A minibinder against nuclear receptor 2C2-associated protein

The binder covered a surface of metazoan nuclear receptor 2C2-associated protein built mostly from loops, with smaller contributions from helix and strand. Aromatic, polar and charged side chains lay there alongside a pair of glycines.

Target sequence: MAHSLVCPETVSRVSSVLNRNTRQFGKKHLFDQDEETCWNSDQGPSQWVTLEFPQCICVSQLQIQFQGGFSSRQGRLEGSLGSEALSKIVDFYPEDNNSLQTFPVPPAEVDRLKVTFEDTTDFFGRVVIYHLRVLGKKKE

Starting binder, 68 residues: MEIFEIPVTGKMYEELLIAAFEFKKQLKKEFGKDIFVHFNFQSEDILEMYVKRKGGEIQIYEFEAKLQ

The predicted pose of the binder on its target:
């Protein structure tokens, strides 16, 4: 079984948080493995999550669980290693449902990732995500 | 179809979303985790919530904003 590479030392940021209420809707809920908590973004044309890992990883898969009605029809994964600028790794196309969806990623060595969600199903451009998991191997 | 009128004093879509997710939490507590929920904004003021329980028909709930 593949394990998520996000760990307490991983630095995460998100584009926005509904009503700026980080306690209730903040980014920590993407990684706390609690099925009742989620990240709720605020409105906007696109939403994103960035991850900075303490070491190089080889990413090979994303798993994302949306709340149906607050998903995106198009996602983009970007990454970089060291001082390099972010570059595109893959586009992915989620379905608008409640399942934990798995997206294959061409293996890429990175220490930074950015996941961008566009073409949202919500009228106001919001996404609601219960889980975001980054699967692959550590390079240590 | 049940309609909930939600008092709003600020950005109307935040109060609608919050109320809808609290109601979803209530439904899961009462009827278990085997319900499926899908949301749709019919307009800026109206959020629809479609709920399907296993073996049941789809139920529709509406959350309508009422400006205070």
């Amino acid at each position: 079984m593949a394990h998520s590479l996000v760990c307490p030392e991983t630095v995460s940021r998100v584009s926005s948080v509904l009503n700026r209420n980080t306690r209730q809707f903040g980014k920590k809920h993407l990684f706390d493995q609690d099925e009742e908590t989620c990240w709720n973004s605020d409105q906007g044309p696109s939403q994103w999550v960035t991850l900075e890992f303490p070491q190089c990883i080889c990413v090979s898969q994303l798993q994302i669980q949306f709340q149906g009605g607050f998903s995106s029809r198009q996602g983009r994964l970007e990454g970089s290693l060291g001082s390099e600028a972010l570059s595109k790794i893959v586009d992915f196309y989620p379905e608008d449902n409640n399942s934990l969806q798995t997206f294959p990623v061409p293996p890429a060595e990175v220490d930074r990732l950015k996941v961008t969600f566009e073409d949202t199903t919500d009228f106001f451009g919001r996404v609601v995500i219960y889980h975001l998991r980054v699967l692959g191997k550590k390079k240590e | 179809m049940e309609i909930f009128e939600i008092p709003v004093t600020g950005k109307m879509y935040e109060e609608l979303l919050i109320a809808a997710f609290e109601f979803k939490k209530q439904l899961k507590k009462e009827f278990g985790k085997d319900i499926f929920v899908h949301f749709n904004f019919q307009s800026e003021d109206i959020l629809e919530m479609y709920v399907k329980r296993k073996g049941g028909e789809i139920q529709i709930y509406e959350f309508e904003a009422k400006l205070q």

The binder's first helix lay across target Leu18, Phe70 and Val128, while its second strand ran beside target Gln67 and Gly68. Nothing was made or assayed; all structures and binding effects were computed. Each variant was compared with the template, meaning the best design up to that point.

K24H replaced a helix lysine that hydrogen-bonded to target Gln67 and Tyr130. The mutation was predicted to be neutral and was not kept. Histidine only grazed those residues, suggesting that the lysine's hydrogen bonds contributed little net benefit.

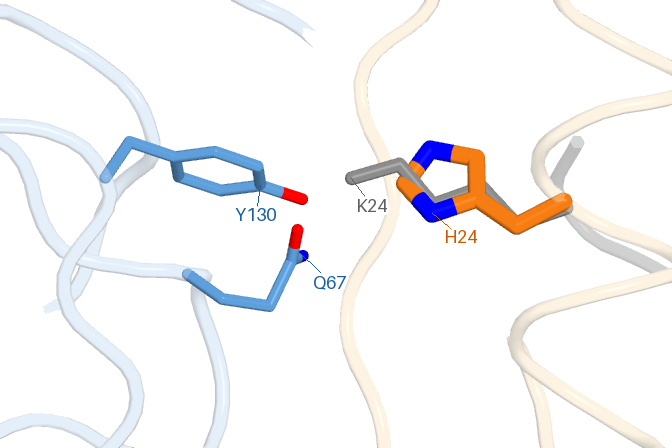
K24H beside target Gln67 and Tyr130, with the old side chain gray, the new one orange and target residues blue. In every panel, a dashed line is a polar contact in that particular model; only those that persist from model to model count as bonds in the text.

F39V changed a strand phenylalanine that rested against target Gln67 and Phe70 and shared a backbone hydrogen bond with Gly68. This was expected to hurt binding. The variant could not be placed reliably on the target, perhaps because the ring's packing had steadied the backbone pairing.

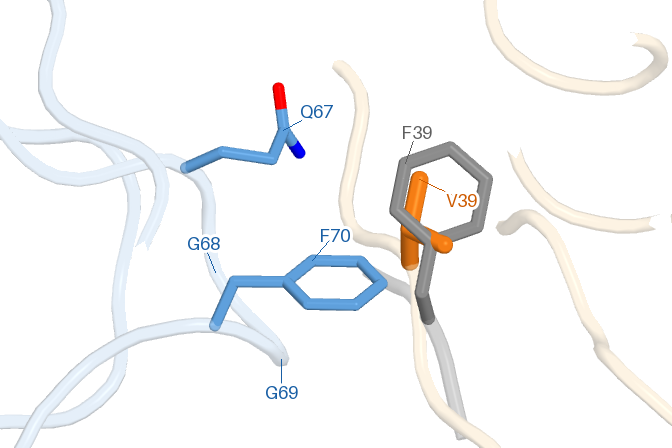
F39V with target Gln67, Gly68, Gly69 and Phe70.

In L17V+E48T+E57L, the helix leucine had touched target Leu18, Phe70 and Arg126, while neither glutamate had a lasting contact. Predicted binding was essentially unchanged, and the template stayed. Binder Val17 retained only target Leu18, so the leucine's longer reach appeared dispensable in this combination.

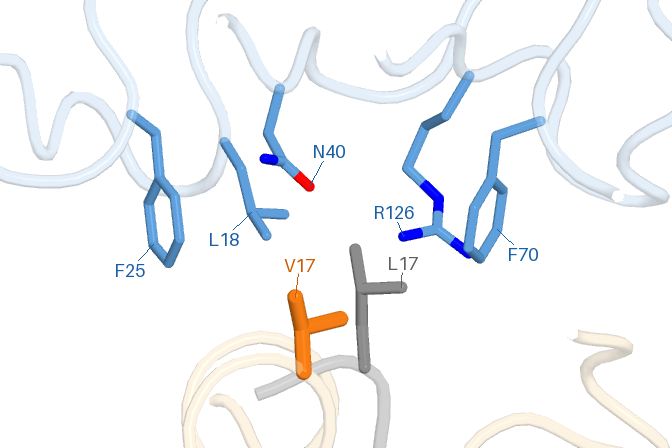
L17V among target Leu18, Phe70 and Arg126.

Y13T exchanged a helix tyrosine that just brushed target Phe124 and Arg126. It was predicted to be beneficial, and the variant became the template. The threonine packed against target Leu18 and hydrogen-bonded to Arg126, while binder Glu14 gained hydrogen bonds to target Asn19 and Asn21. Although some packing was lost elsewhere, a smaller polar residue may have let the helix settle more favorably.

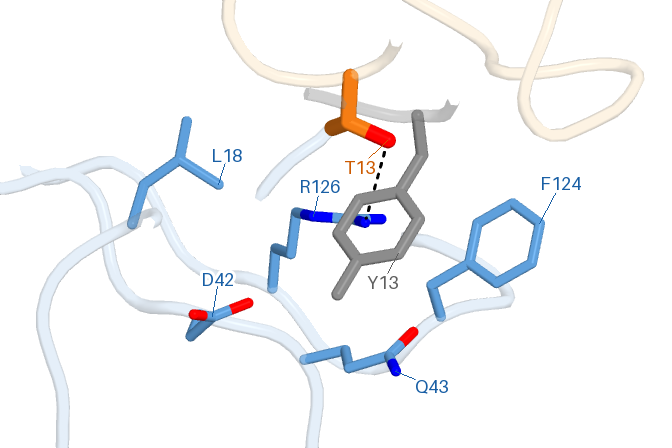
Y13T near target Leu18, Phe124 and Arg126.

F21L+E44D altered a helix ring in light contact with target Asn40, Gln67, Val128 and Tyr130, and a loop glutamate lying against target Phe124. The pair was predicted to diminish binding. The leucine skimmed target Phe25 and Asn40, the aspartate still met Phe124, and binder Glu14 lost its contacts with target Asn21 and Phe25. Either shortened side chain could have been responsible.

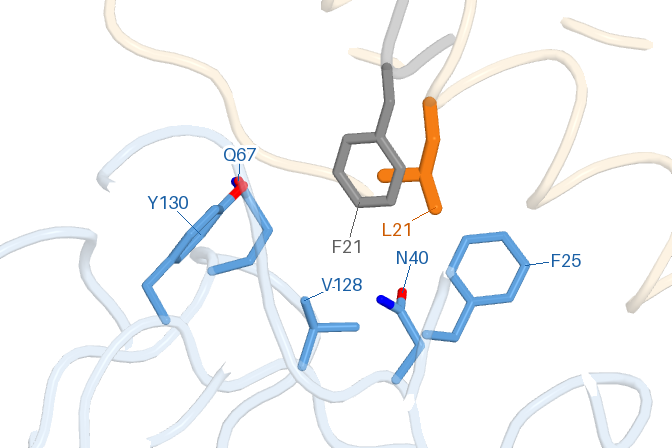
F21L with target Phe25, Asn40, Gln67, Val128 and Tyr130.

L17M+F39H+F41Y changed three residues that touched target Phe70; binder Phe39 also met target Gln67 and Gly68, and binder Phe41 met target Phe124. The combination was predicted to be strongly deleterious, and no dependable bound arrangement emerged. Burying more polar rings against the target's phenylalanines was a plausible cost, though no mutation could be singled out.

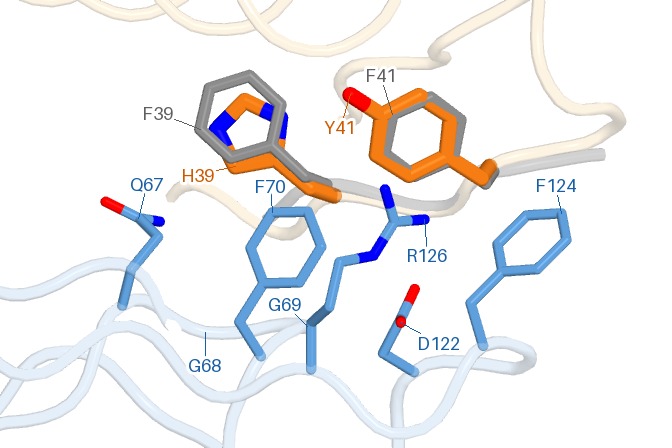
F39H and F41Y facing target Gln67, Gly68, Phe70 and Phe124.

V37T replaced a strand valine whose backbone hydrogen-bonded to target Gln67 and Asn98. It was predicted to boost binding greatly and joined Y13T in the template. Threonine preserved the backbone bonds and added a side-chain hydrogen bond to target Gln67, while the helix contacts shifted somewhat. It probably suited the site by offering a hydroxyl while keeping valine's branched, strand-favoring shape.

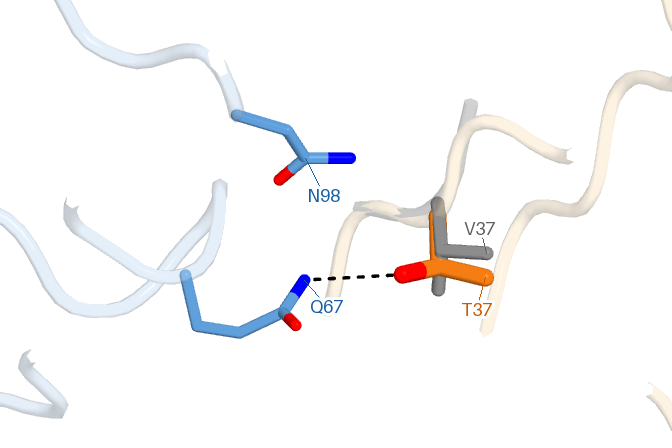
V37T beside target Gln67 and Asn98.

M12A trimmed a helix methionine with no persistent target contact. The change was expected to hurt. Alanine made no lasting contact either, but binder Thr13 lost target Phe124 and Arg126, and binder Glu14 traded target Leu18 for Asn19, Asn21 and Phe25. The methionine may have helped position the helix indirectly.

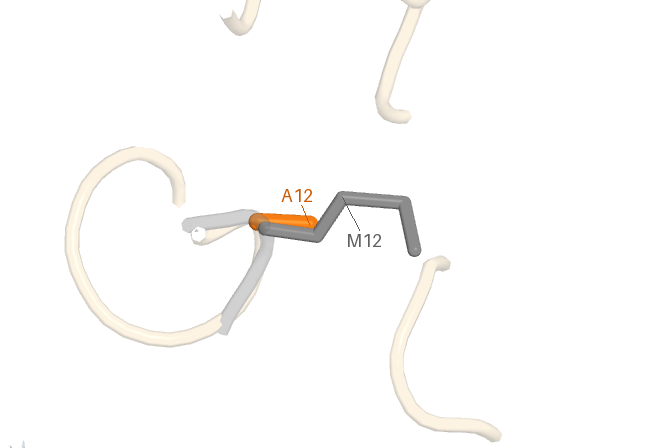
M12A, with the old binder laid onto the new pose and no target residue near enough to draw.

H38T+F39I altered strand neighbors, the histidine lying over target Gly68 and Gly69 and the phenylalanine engaging Gln67, Gly68 and Phe70. Binding was predicted to diminish sharply, with no convincing pose for the variant. As with F39V, a branched aliphatic residue may have been a poor substitute for the ring, although losing the histidine could also have mattered.

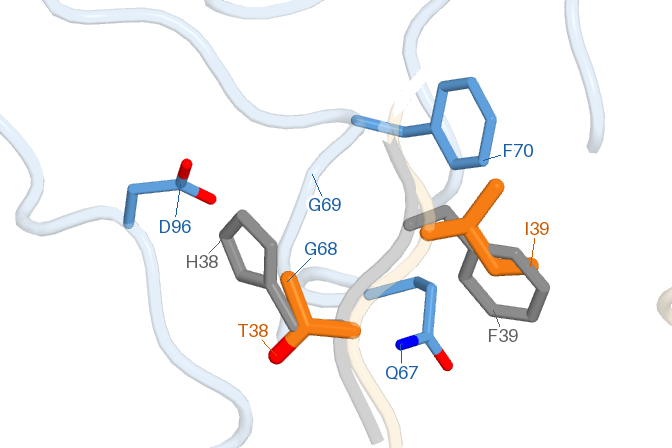
H38T+F39I laid onto the earlier design's pose, near target Gln67, Gly68, Gly69 and Phe70.

I18W enlarged a helix residue that sat against target Phe25. This was predicted to be highly deleterious. Tryptophan contacted target Gln24 instead, and binder Thr13 lost its hydrogen bond to target Arg126. The indole was probably too bulky for the isoleucine's place and disturbed the seating of the helix.

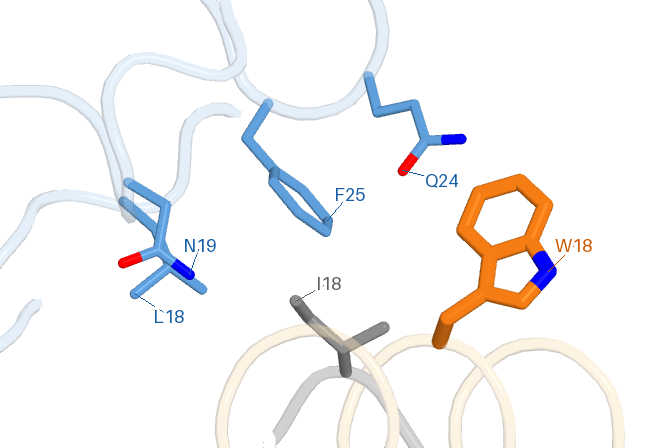
I18W with target Leu18, Asn19, Gln24 and Phe25.

F36L+T37Q+S43I changed three strand residues: the phenylalanine touched target Asn98, the threonine bonded to Gln67 and Asn98, and the serine grazed Phe124. Together they were expected to hurt badly, and the complex could not be modelled with confidence. Loss of the threonine hydroxyl was a reasonable suspect, but its effect could not be separated from the others.

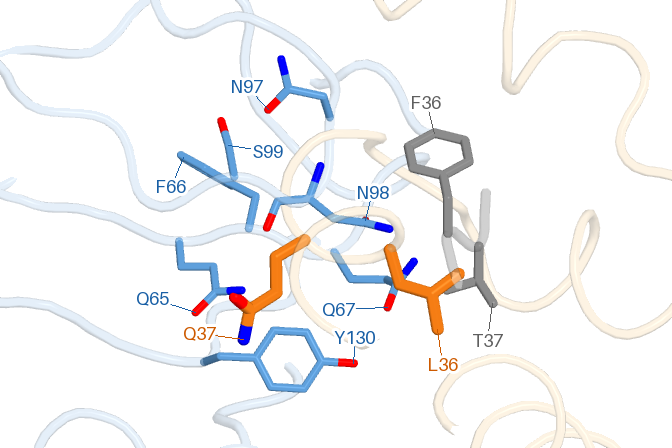
F36L and T37Q laid onto the earlier design's pose, near target Gln67 and Asn98.

E44V replaced the loop glutamate resting on target Phe124. It was predicted to diminish binding. Valine kept that contact and nothing else shifted, so the contacts did not explain the result.

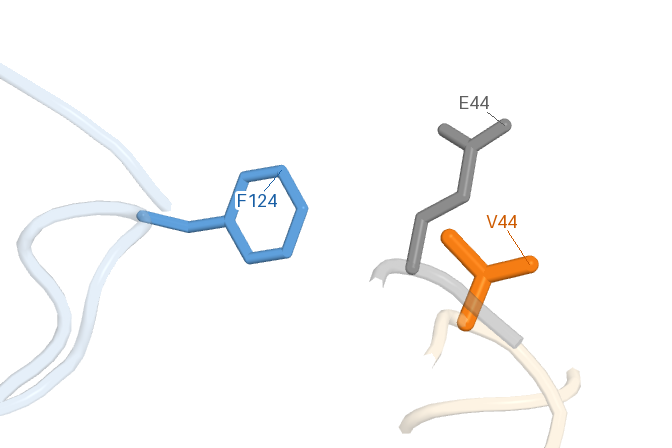
E44V next to target Phe124.

L17V, now alone, shortened the leucine touching target Leu18 and Phe70. The predicted effect was neutral, leaving the template unchanged. Valine met target Leu18 and Arg126, binder Phe21 picked up target Phe70, and binder Thr13 bonded to target Gln43. The neighbors seemed to compensate for the smaller side chain.

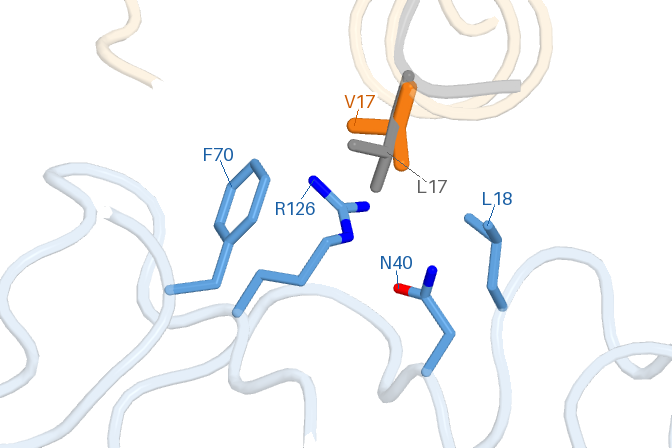
L17V with target Leu18, Asn40, Phe70 and Arg126.

E44I changed the same loop glutamate beside target Phe124 and was predicted to be deleterious. Isoleucine hardly reached the ring. Taken with E44V, this suggested that branched hydrophobic residues fitted the loop poorly.

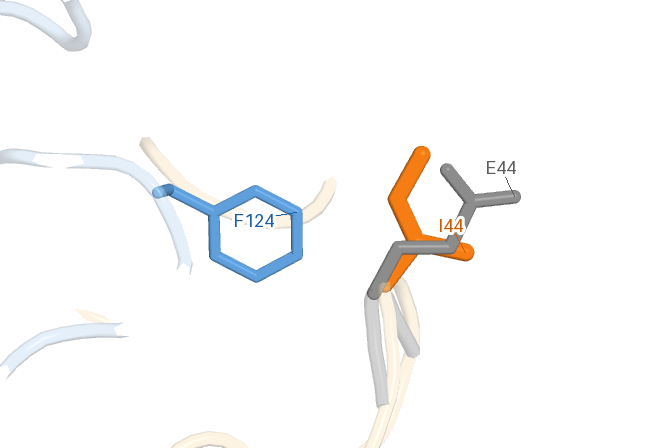
E44I next to target Phe124.

In Q26E+F36V+E64I, only the phenylalanine had a steady partner, target Asn98. The set was expected to help, and all three mutations entered the template. Binder Val36 touched target Asn98 only lightly, and the other two still made no stable contact. The contacts left the gain unexplained, and no single mutation could be credited.

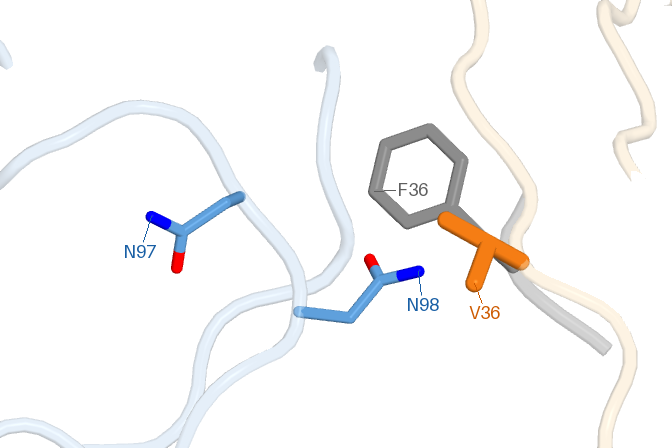
F36V near target Asn97 and Asn98.

K28V+E44K replaced a helix lysine salt-bridged to target Glu36 and the glutamate on target Phe124. The pair was predicted to be neutral and was not carried forward. That bridge disappeared, as did the bond from binder Lys24 to target Gln67, but new bridges joined binder Lys33 to target Glu35 and binder Glu14 to target Arg126, possibly offsetting the losses. Binder Lys44 still lay against target Phe124, hinting that a long, flexible side chain mattered more there than the sign of its charge.

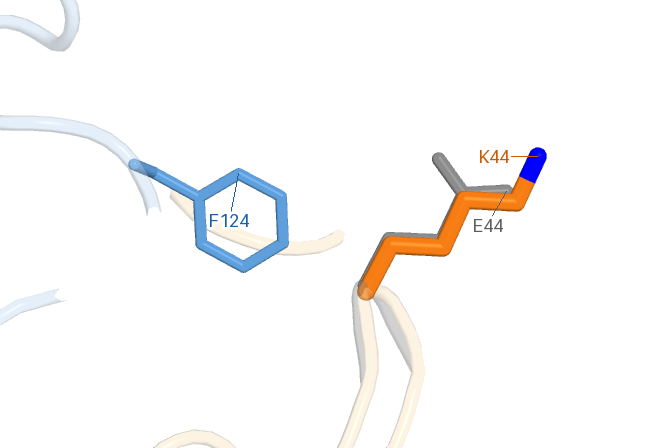
E44K next to target Phe124.

E14V+L17V changed two helix residues touching target Leu18; the glutamate also sat near the like-charged target Asp42, and the leucine reached target Phe70. The pair was predicted to boost binding and was kept. Both valines packed against target Leu18, binder Val14 also met target Asn19, and binder Phe21 gained target Phe70. Since L17V had been neutral on an earlier template, relief of charge repulsion by E14V was a likely explanation, although E14V was never tried alone.

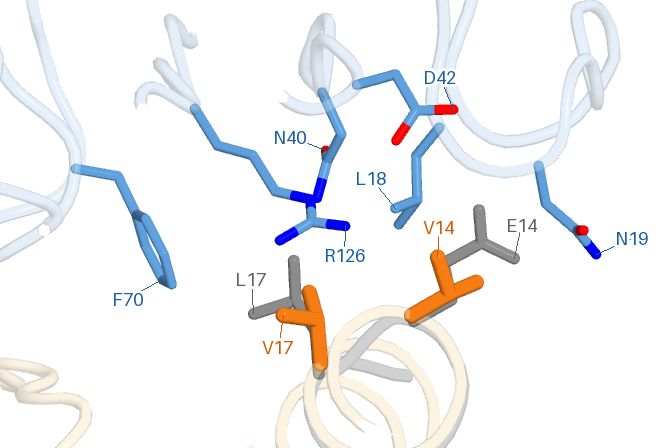
E14V+L17V with target Leu18, Asn19, Asp42 and Phe70.

That variant was the best overall. It carried Y13T+E14V+L17V+Q26E+F36V+V37T+E64I and was predicted to bind far better than the starting design.

Final binder: MEIFEIPVTGKMTVELVIAAFEFKKELKKEFGKDIVTHFNFQSEDILEMYVKRKGGEIQIYEFIAKLQ

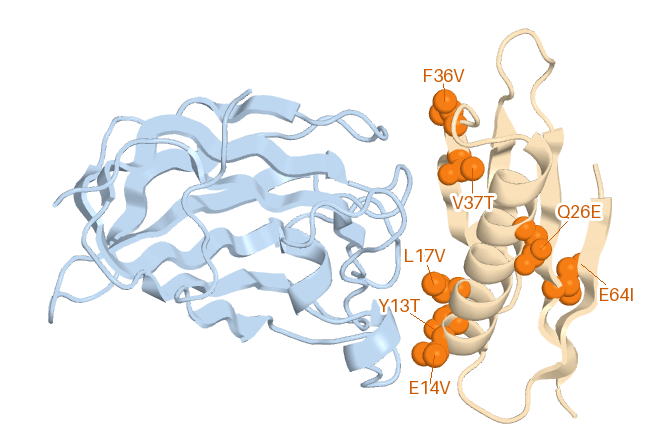
The final complex, with the target pale blue, the binder pale orange and side chains that differ from the start as orange spheres.

Along the binder's strand, the predictions favored Thr37, hydrogen-bonding to target Gln67 and Asn98, and Phe39, pairing with the backbone of target Gly68 and covering Phe70. Binder His38 and Phe41 extended that surface, though neither was changed alone. On the helix they favored compact residues: Thr13 toward target Arg126, valines at binder positions 14 and 17 against target Leu18, and Ile18 against target Phe25. Binder Phe21 covered target Phe70 and Val128, while binder Lys24 and Lys28 made polar contacts that seemed more replaceable.

The predictions argued against replacing binder Phe39, putting tryptophan at position 18, cutting Met12 back to alanine, or exchanging the long polar residue at position 44 for valine or isoleucine. More tentatively, they also disfavored an acidic side chain next to target Asp42.